Designing a minibinder for a Rotaria RNA methyltransferase

How does a small protein hold on to the edge of a beta sheet? The edge offers backbone groups that need hydrogen-bond partners, while the surface beside it mixes greasy side chains with charged ones. A binder has to satisfy both backbone and side chains. Here the target is an RNA methyltransferase from Rotaria, possibly just one domain of it, and the binder has 64 residues. All structures and binding effects described here are computed, and none is measured.

Target sequence: MQRGTGDKENFVLDNDVDLANIKTEYDTIIAFSVTKWVHLNFGDEGLKRFFKRLYRTLLPGGRLILEPQPWPSYRLKRRMTKDITDTYNRIELKPTDFVSYLLSTEVGFESCTTIATPSHMHKGFQRSMFLFIKSSNILEN

Starting binder: MKLRIPIFLGDDDSEEIRVLELVGYIGNIEKLKEKIDKKIGKDDDEENKRQLKKLKYVIDLIKQ

Structure prediction before any mutation:
Amino acid sequence: MQRGTGDKENFVLDNDVDLANIKTEYDTIIAFSVTKWVHLNFGDEGLKRFFKRLYRTLLPGGRLILEPQPWPSYRLKRRMTKDITDTYNRIELKPTDFVSYLLSTEVGFESCTTIATPSHMHKGFQRSMFLFIKSSNILEN
Amino acid sequence: MKLRIPIFLGDDDSEEIRVLELVGYIGNIEKLKEKIDKKIGKDDDEENKRQLKKLKYVIDLIKQ
């Protein structure tokens, strides 16, 4: 697990709060370039919990704006410890699967649209940003 | 209506992430963008600046 030397704010991702206790609080959540970190530190199950927590804390009609890192970026050789390498080798939920997973009944987002990347400063990578919508009529269904 | 937006910002080359919360008023998107510009002006990390510029772009989409 990444301890985030000099960054006390990373405790949010270490705090494995019971999913049933997550409060519905936000109309919008934004997550840029964090899925690789969660994925390599906590594996498939940790990333799935992260996605489920994002969904549950959104109000009906709420929005998640997500920019995942692509699979090739997961191989940062000079920064991989043995634990990270072992987790990497066990990953089955690849970034190309994230949209389908977030729309699946395991999470429950209603729709996904692609947002064009706004800056060429993400050199050499064409990274999509995705807008996921949580259904407005969750309580009625 | 008060707007609270949790923002998770990562970095491809480090094992650090930042968690921010943008607080504002939904009818005043320009004030939210000014807050983001202020954070950009204070940040020394070029990748963090790129992330914040990206944030400013998507904040416009939320309004629309």

In the starting model, the binder's first strand pairs with the target's strand at Ile30 and Phe32. The binder's second helix lies over the target's Phe32, Ile65 and Met129, and its Asp12 forms a salt bridge with the target's Arg127. Each trial makes one or more mutations in the best binder so far, called the incumbent, and is compared with it.

What happens when Lys54, in the binder's second helix, changes to Gln? Predicted binding stays about level, and the starting design remains the incumbent. The lysine lies against the target's Phe32 and Met129 and forms a salt bridge with its Glu67. Glutamine keeps those nonpolar contacts and offers Glu67 a hydrogen bond instead, which suggests that a neutral polar partner can stand in for the charge.

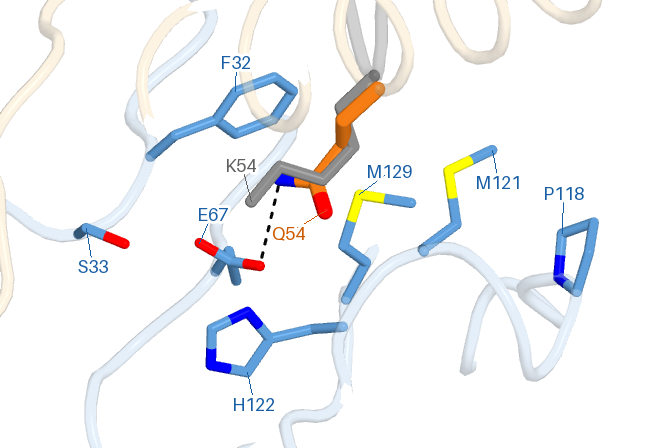
The binder's Lys54 to Gln, with the old side chain in gray, the new one in orange and target residues, including Phe32, Glu67 and Met129, in blue. These views use one predicted model apiece and draw its polar contacts as dashes; the description keeps to bonds found in a majority of the models.

How does the binder respond to Asp11 to Phe, in the loop after its first strand? The predicted effect is neutral, so the mutation is dropped. The aspartate only grazes the target's Ser33, and the phenylalanine only grazes Ser33 and Gln69. An aromatic ring usually needs a surface to bury itself against, and it seems to find little here.

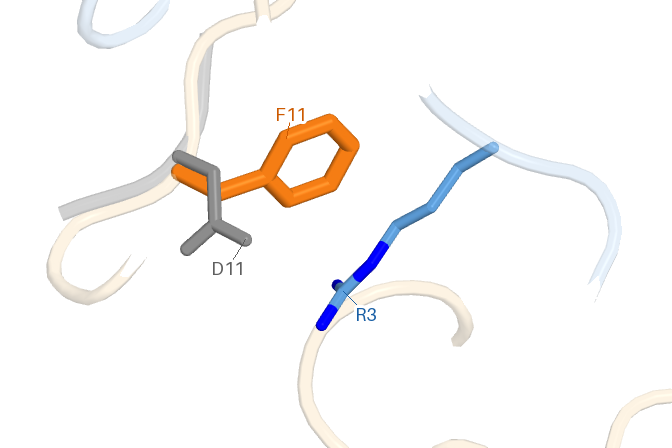
The binder's Asp11 to Phe, with the target's Arg3.

What about Ile26 to Ala, in another binder loop? It scores about the same as the incumbent and is not kept. Isoleucine brushes the target's Asp27, while alanine makes no lasting contact. So marginal a contact probably leaves little to lose.

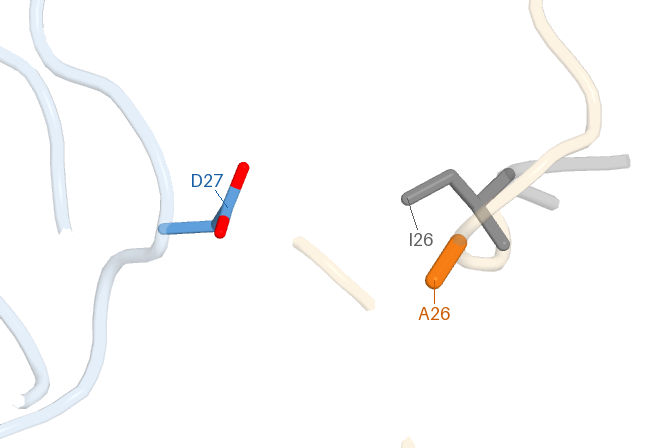
The binder's Ile26 to Ala, with the target's Asp27.

How do Ile5 to Leu, Asp12 to Phe and Glu15 to Asp fare together? They are predicted to impair binding, and the incumbent stands. In the first strand, Ile5 touches the target's Thr28 and Ile30, but leucine keeps only Thr28. In the loop, phenylalanine gives up Asp12's salt bridge to the target's Arg127 and its hydrogen bond with the target's Lys36. The new Asp15 gains a salt bridge to the target's Arg79, which the glutamate hardly reaches. The losses may outweigh that gain, but no single mutation can be blamed.

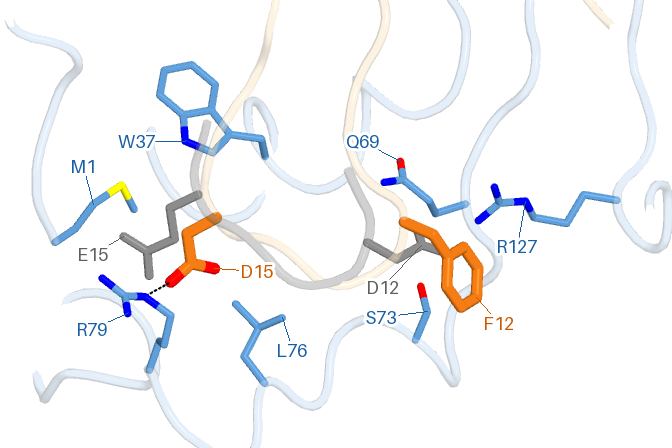
The binder's Asp12 to Phe and Glu15 to Asp, with target residues including Trp37, Arg79 and Arg127.

What does Ile7 to Arg do in the first strand? The predicted effect is negative, and the mutation is discarded. Isoleucine rests on the target's Ile30, whereas arginine finds no stable partner. The binder also shifts on the target, so that its Ile5 leaves the target's Thr28 and Ile30 and its Arg4 loses a salt bridge to the target's Glu25. A long, charged side chain probably suits this nonpolar spot poorly.

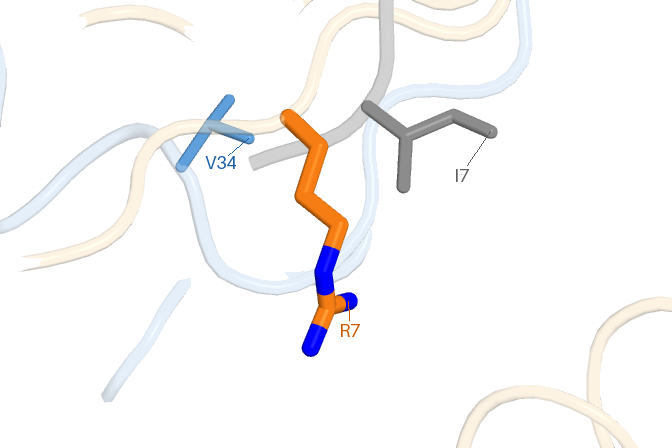
The binder's Ile7 to Arg, with the old binder laid onto the new pose and the target's Val34 drawn.

And Ile7 to Val, at the same position? This design scores above the incumbent and replaces it. Both residues touch the target's Ile30, so the contacts alone do not explain the gain. Valine is nonpolar and beta-branched, like isoleucine, and well suited to a strand, but it is one carbon smaller. Taken with the arginine result, this suggests that the position prefers a compact hydrophobic group.

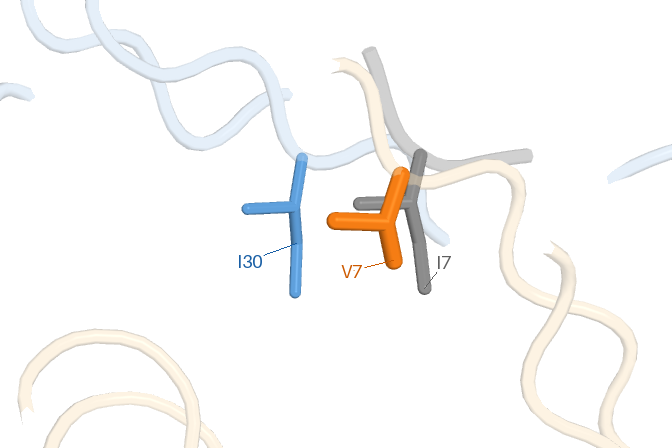
The binder's Ile7 to Val, with the target's Ile30.

What follows from Val58 to Ile, in the second helix? The design scores below the incumbent, so valine stays. Valine sits against the target's Phe32, Ile65 and Met129, and isoleucine reaches Ile30 and Ile115 as well. Touching more of the target is evidently no guarantee of a better fit. One possible reading is that the extra carbon crowds a space that valine already fills.

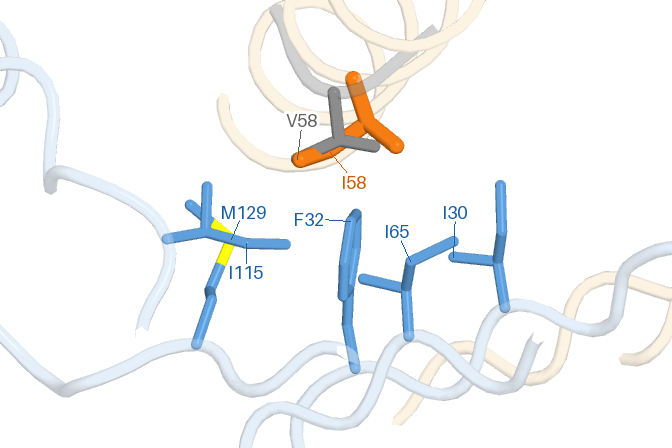
The binder's Val58 to Ile, with the target's Ile30, Phe32, Ile65, Ile115 and Met129.

How does Lys39 to Met, in the first helix, turn out? It is predicted to improve binding and joins Val7 in the new incumbent. Neither side chain is in sustained contact with the target, so the interface offers no explanation. Methionine removes a charge and is comfortable in a helix, and any benefit may arise within the binder itself.

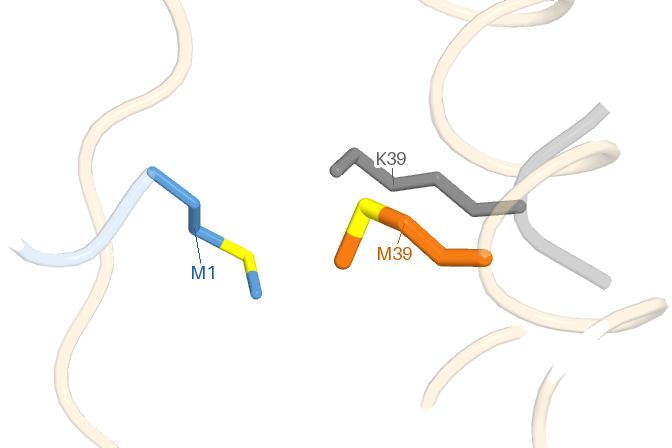
The binder's Lys39 to Met, with the target's Met1.

What comes of combining Pro6 to His, Val19 to Ile and Asn48 to Phe? The predicted effect is positive, and all three are carried forward. In the first strand, His6 keeps the proline's contact with the target's Tyr26 and its backbone bond to Ile30, loses touch with Ile29, and adds a backbone bond to Thr28. The binder's Arg4 now also pairs with the backbone of the target's Asp27 and Thr28. Proline has no amide hydrogen to donate, so replacing it plausibly lets the strands pair over a longer stretch.

In the second strand, Ile19 leans on the target's Phe11, where valine had a backbone hydrogen bond with the target's Gln2. Position 48, in the second helix, stays clear of the target before and after. Because the mutations arrive together, none can be given the credit alone.

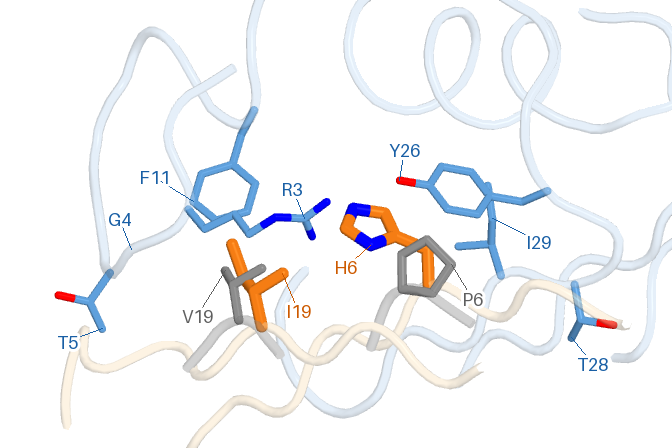
The binder's Pro6 to His and Val19 to Ile, with target residues including Phe11, Tyr26, Thr28 and Ile29.

Does Glu16 to Ser, in the loop between the strands, make a difference? Predicted binding is essentially unchanged, and the incumbent holds. Neither residue settles against the target, so the lost charge has no evident partner to miss.

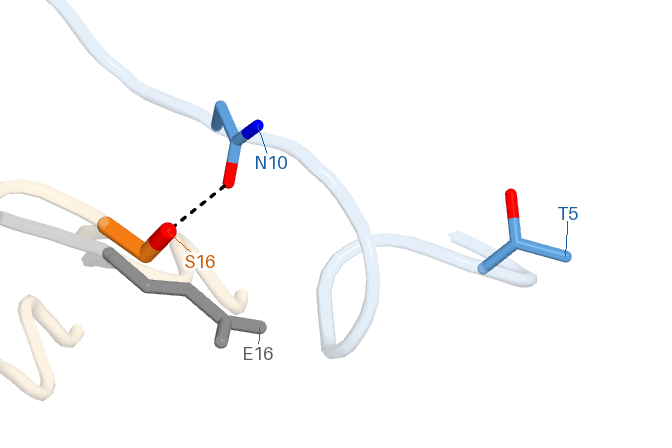
The binder's Glu16 to Ser, with the target's Thr5 and Asn10.

What is the effect of Asp13 to Glu, in the same loop? The design scores level with the incumbent, which keeps its aspartate. Asp13 lies against the target's Lys77 and forms a salt bridge with it, while the longer glutamate only skims that lysine. The bridge seems to contribute little, as is common for ion pairs exposed to water.

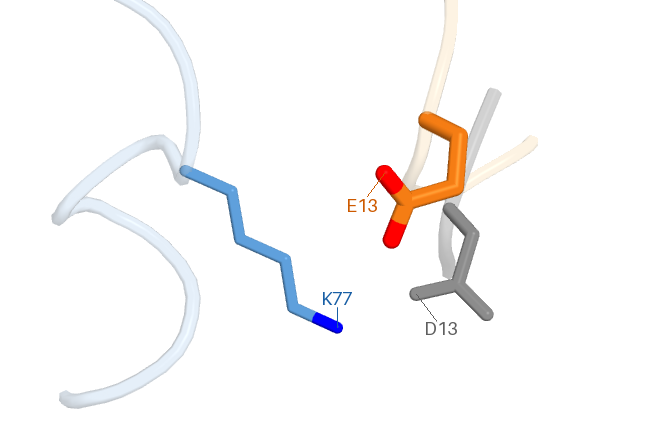
The binder's Asp13 to Glu, with the target's Lys77.

How does His6 to Leu compare, back in the first strand? There is no appreciable predicted effect, and histidine is retained. Leucine preserves the contact with the target's Tyr26 and the backbone bonds to Thr28 and Ile30, and it also touches the target's Phe11. That two such different side chains serve equally suggests that the backbone matters more here than the group attached to it.

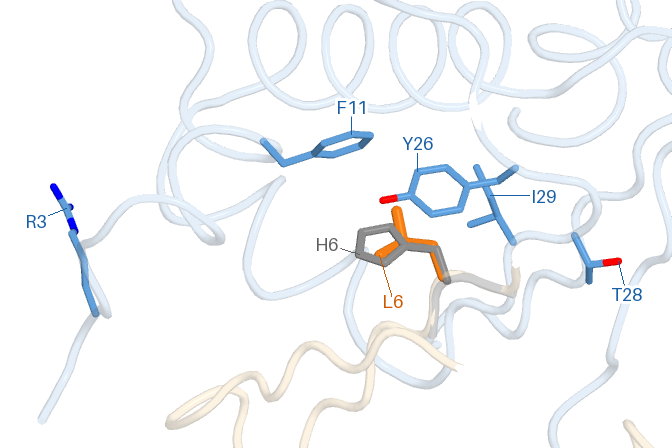
The binder's His6 to Leu, with target residues including Phe11, Tyr26 and Thr28.

Where does Glu21 to Gln, in the second strand, lead? It leaves predicted binding much as it is and is set aside. Glutamate forms a salt bridge with the target's Arg3, and it both touches and hydrogen-bonds to the target's Tyr26. Glutamine, nearly the same shape, loses the bridge but keeps both interactions with the tyrosine. The charge therefore appears dispensable.

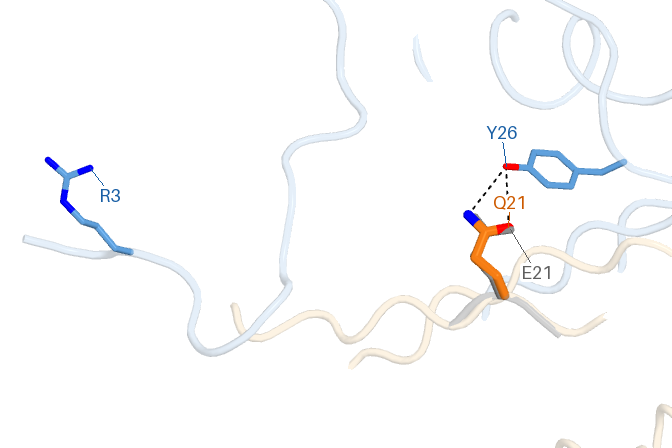
The binder's Glu21 to Gln, with the target's Arg3 and Tyr26.

What if Glu16 changes to Gln? The predicted effect is again neutral, and the incumbent is unchanged. Like glutamate and serine, glutamine makes no persistent contact with the target from this loop position. Any of these polar residues seems to serve.

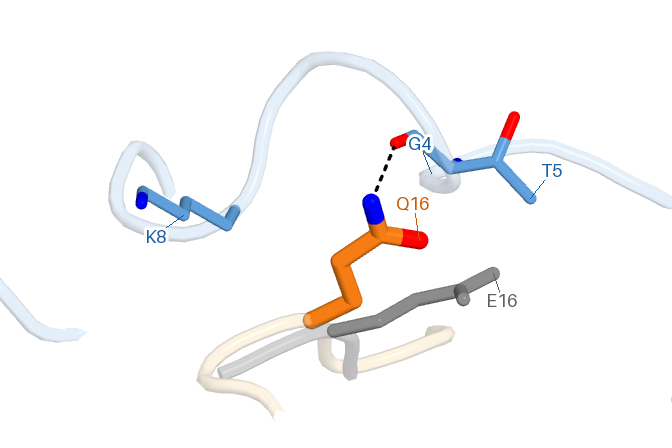
The binder's Glu16 to Gln, with the target's Gly4, Thr5 and Lys8.

What do Ile5 to Asn, Phe8 to Met and Arg50 to Gln do as a set? The design scores below the incumbent, and none is adopted. In the first strand, polar Asn5 gives up the isoleucine's hold on the target's Thr28 and Ile30. Phe8 nestles among the target's Phe11, Ile29, Ala31, Val34, Phe50 and Leu54; methionine keeps the backbone bonds but loses Ile29, Val34 and Leu54. In the second helix, position 50 trades the target's Met121 and Lys123 for its His122 and Phe125. Thinner hydrophobic contact along the strand is a likely cause, though the trial cannot separate the mutations.

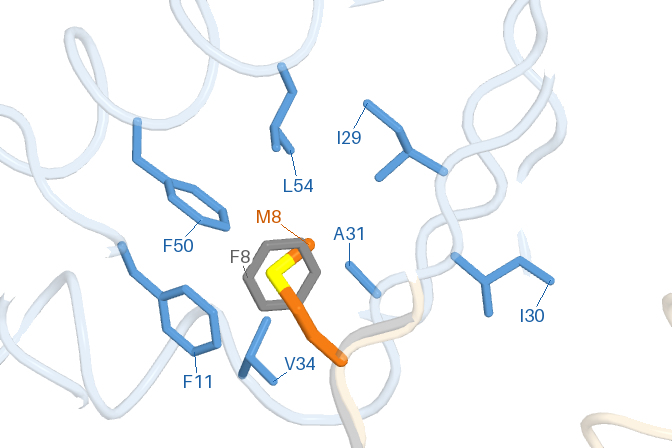
The binder's Phe8 to Met, with target residues including Phe11, Ile29, Val34, Phe50 and Leu54.

How does the second helix take Lys54 to Val? This mutation is predicted to impair binding, so lysine remains. Valine still touches the target's Phe32 and Met129 and adds Met121, but it has nothing to offer the target's Glu67. Since glutamine keeps a hydrogen bond there and scores level in the earlier trial, the loss of a polar partner for Glu67 is a reasonable explanation. Valine's weaker preference for helices may also count.

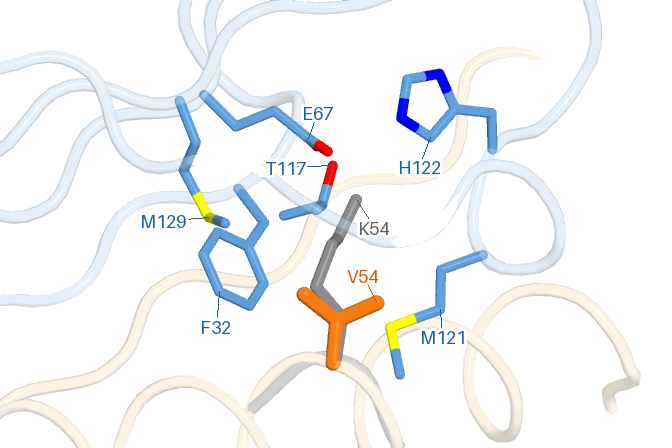
The binder's Lys54 to Val, with target residues including Phe32, Glu67, Met121 and Met129.

What does Gln64 to Met do at the binder's C-terminus? It scores on a par with the incumbent and is not taken up. Glutamine has only a glancing contact with the target's Arg63, and methionine has none that lasts. The binder's Asp11 and Ser14 also lose their hydrogen bonds with the target's Trp37, while its Ile17 gains contact with that residue, apparently at no net cost.

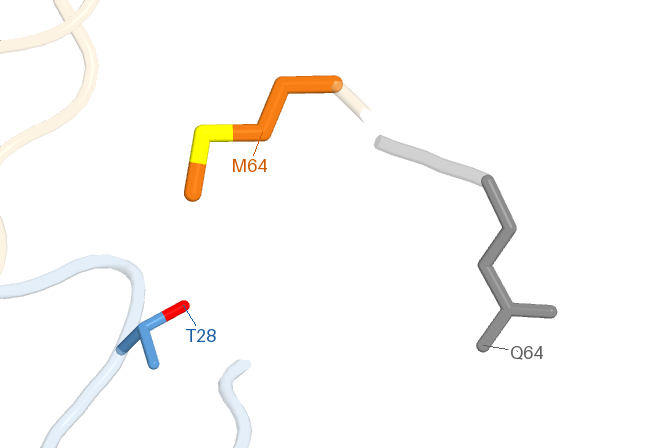
The binder's Gln64 to Met, with the old binder laid onto the new pose and the target's Thr28 drawn.

The best design overall carries Pro6 to His, Ile7 to Val, Val19 to Ile, Lys39 to Met and Asn48 to Phe. It scores far above the starting design, and its interface is predicted with confidence.

Final binder: MKLRIHVFLGDDDSEEIRILELVGYIGNIEKLKEKIDKMIGKDDDEEFKRQLKKLKYVIDLIKQ

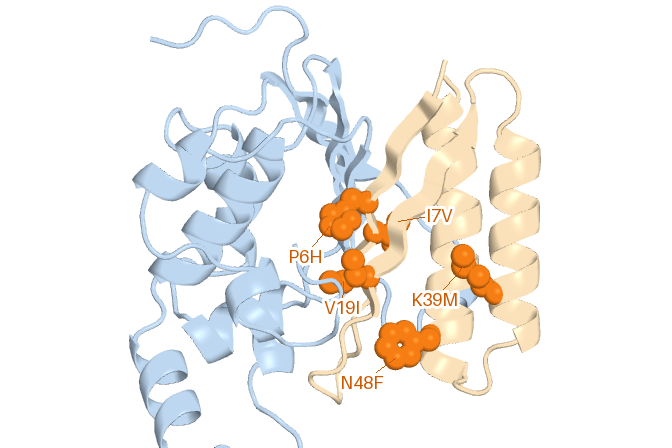
The whole final complex, with the target in pale blue, the binder in pale orange and the side chains that differ from the start as orange spheres.

What, then, does this target want from a binder? The predictions favor a strand whose backbone pairs with the target from Asp27 to Phe32, with a residue at binder position 6 that can donate a backbone hydrogen bond, such as histidine or leucine. They favor a compact valine at position 7, against the target's Ile30. Ile5 and the well-enclosed Phe8 look worth keeping, as does Asp12 opposite the target's Arg127, although these are only changed alongside other mutations.

On the binder's second helix, the predictions favor valine at position 58, over the target's Phe32, Ile65 and Met129, and a long polar residue, lysine or glutamine, at position 54 to meet the target's Glu67. Met39 is favored for reasons the contacts do not reveal, while binder positions 11, 13, 16, 21, 26 and 64 tolerate the changes tried. The changes to avoid, on these predictions, are arginine at position 7, extra bulk at position 58 and a short nonpolar side chain at position 54.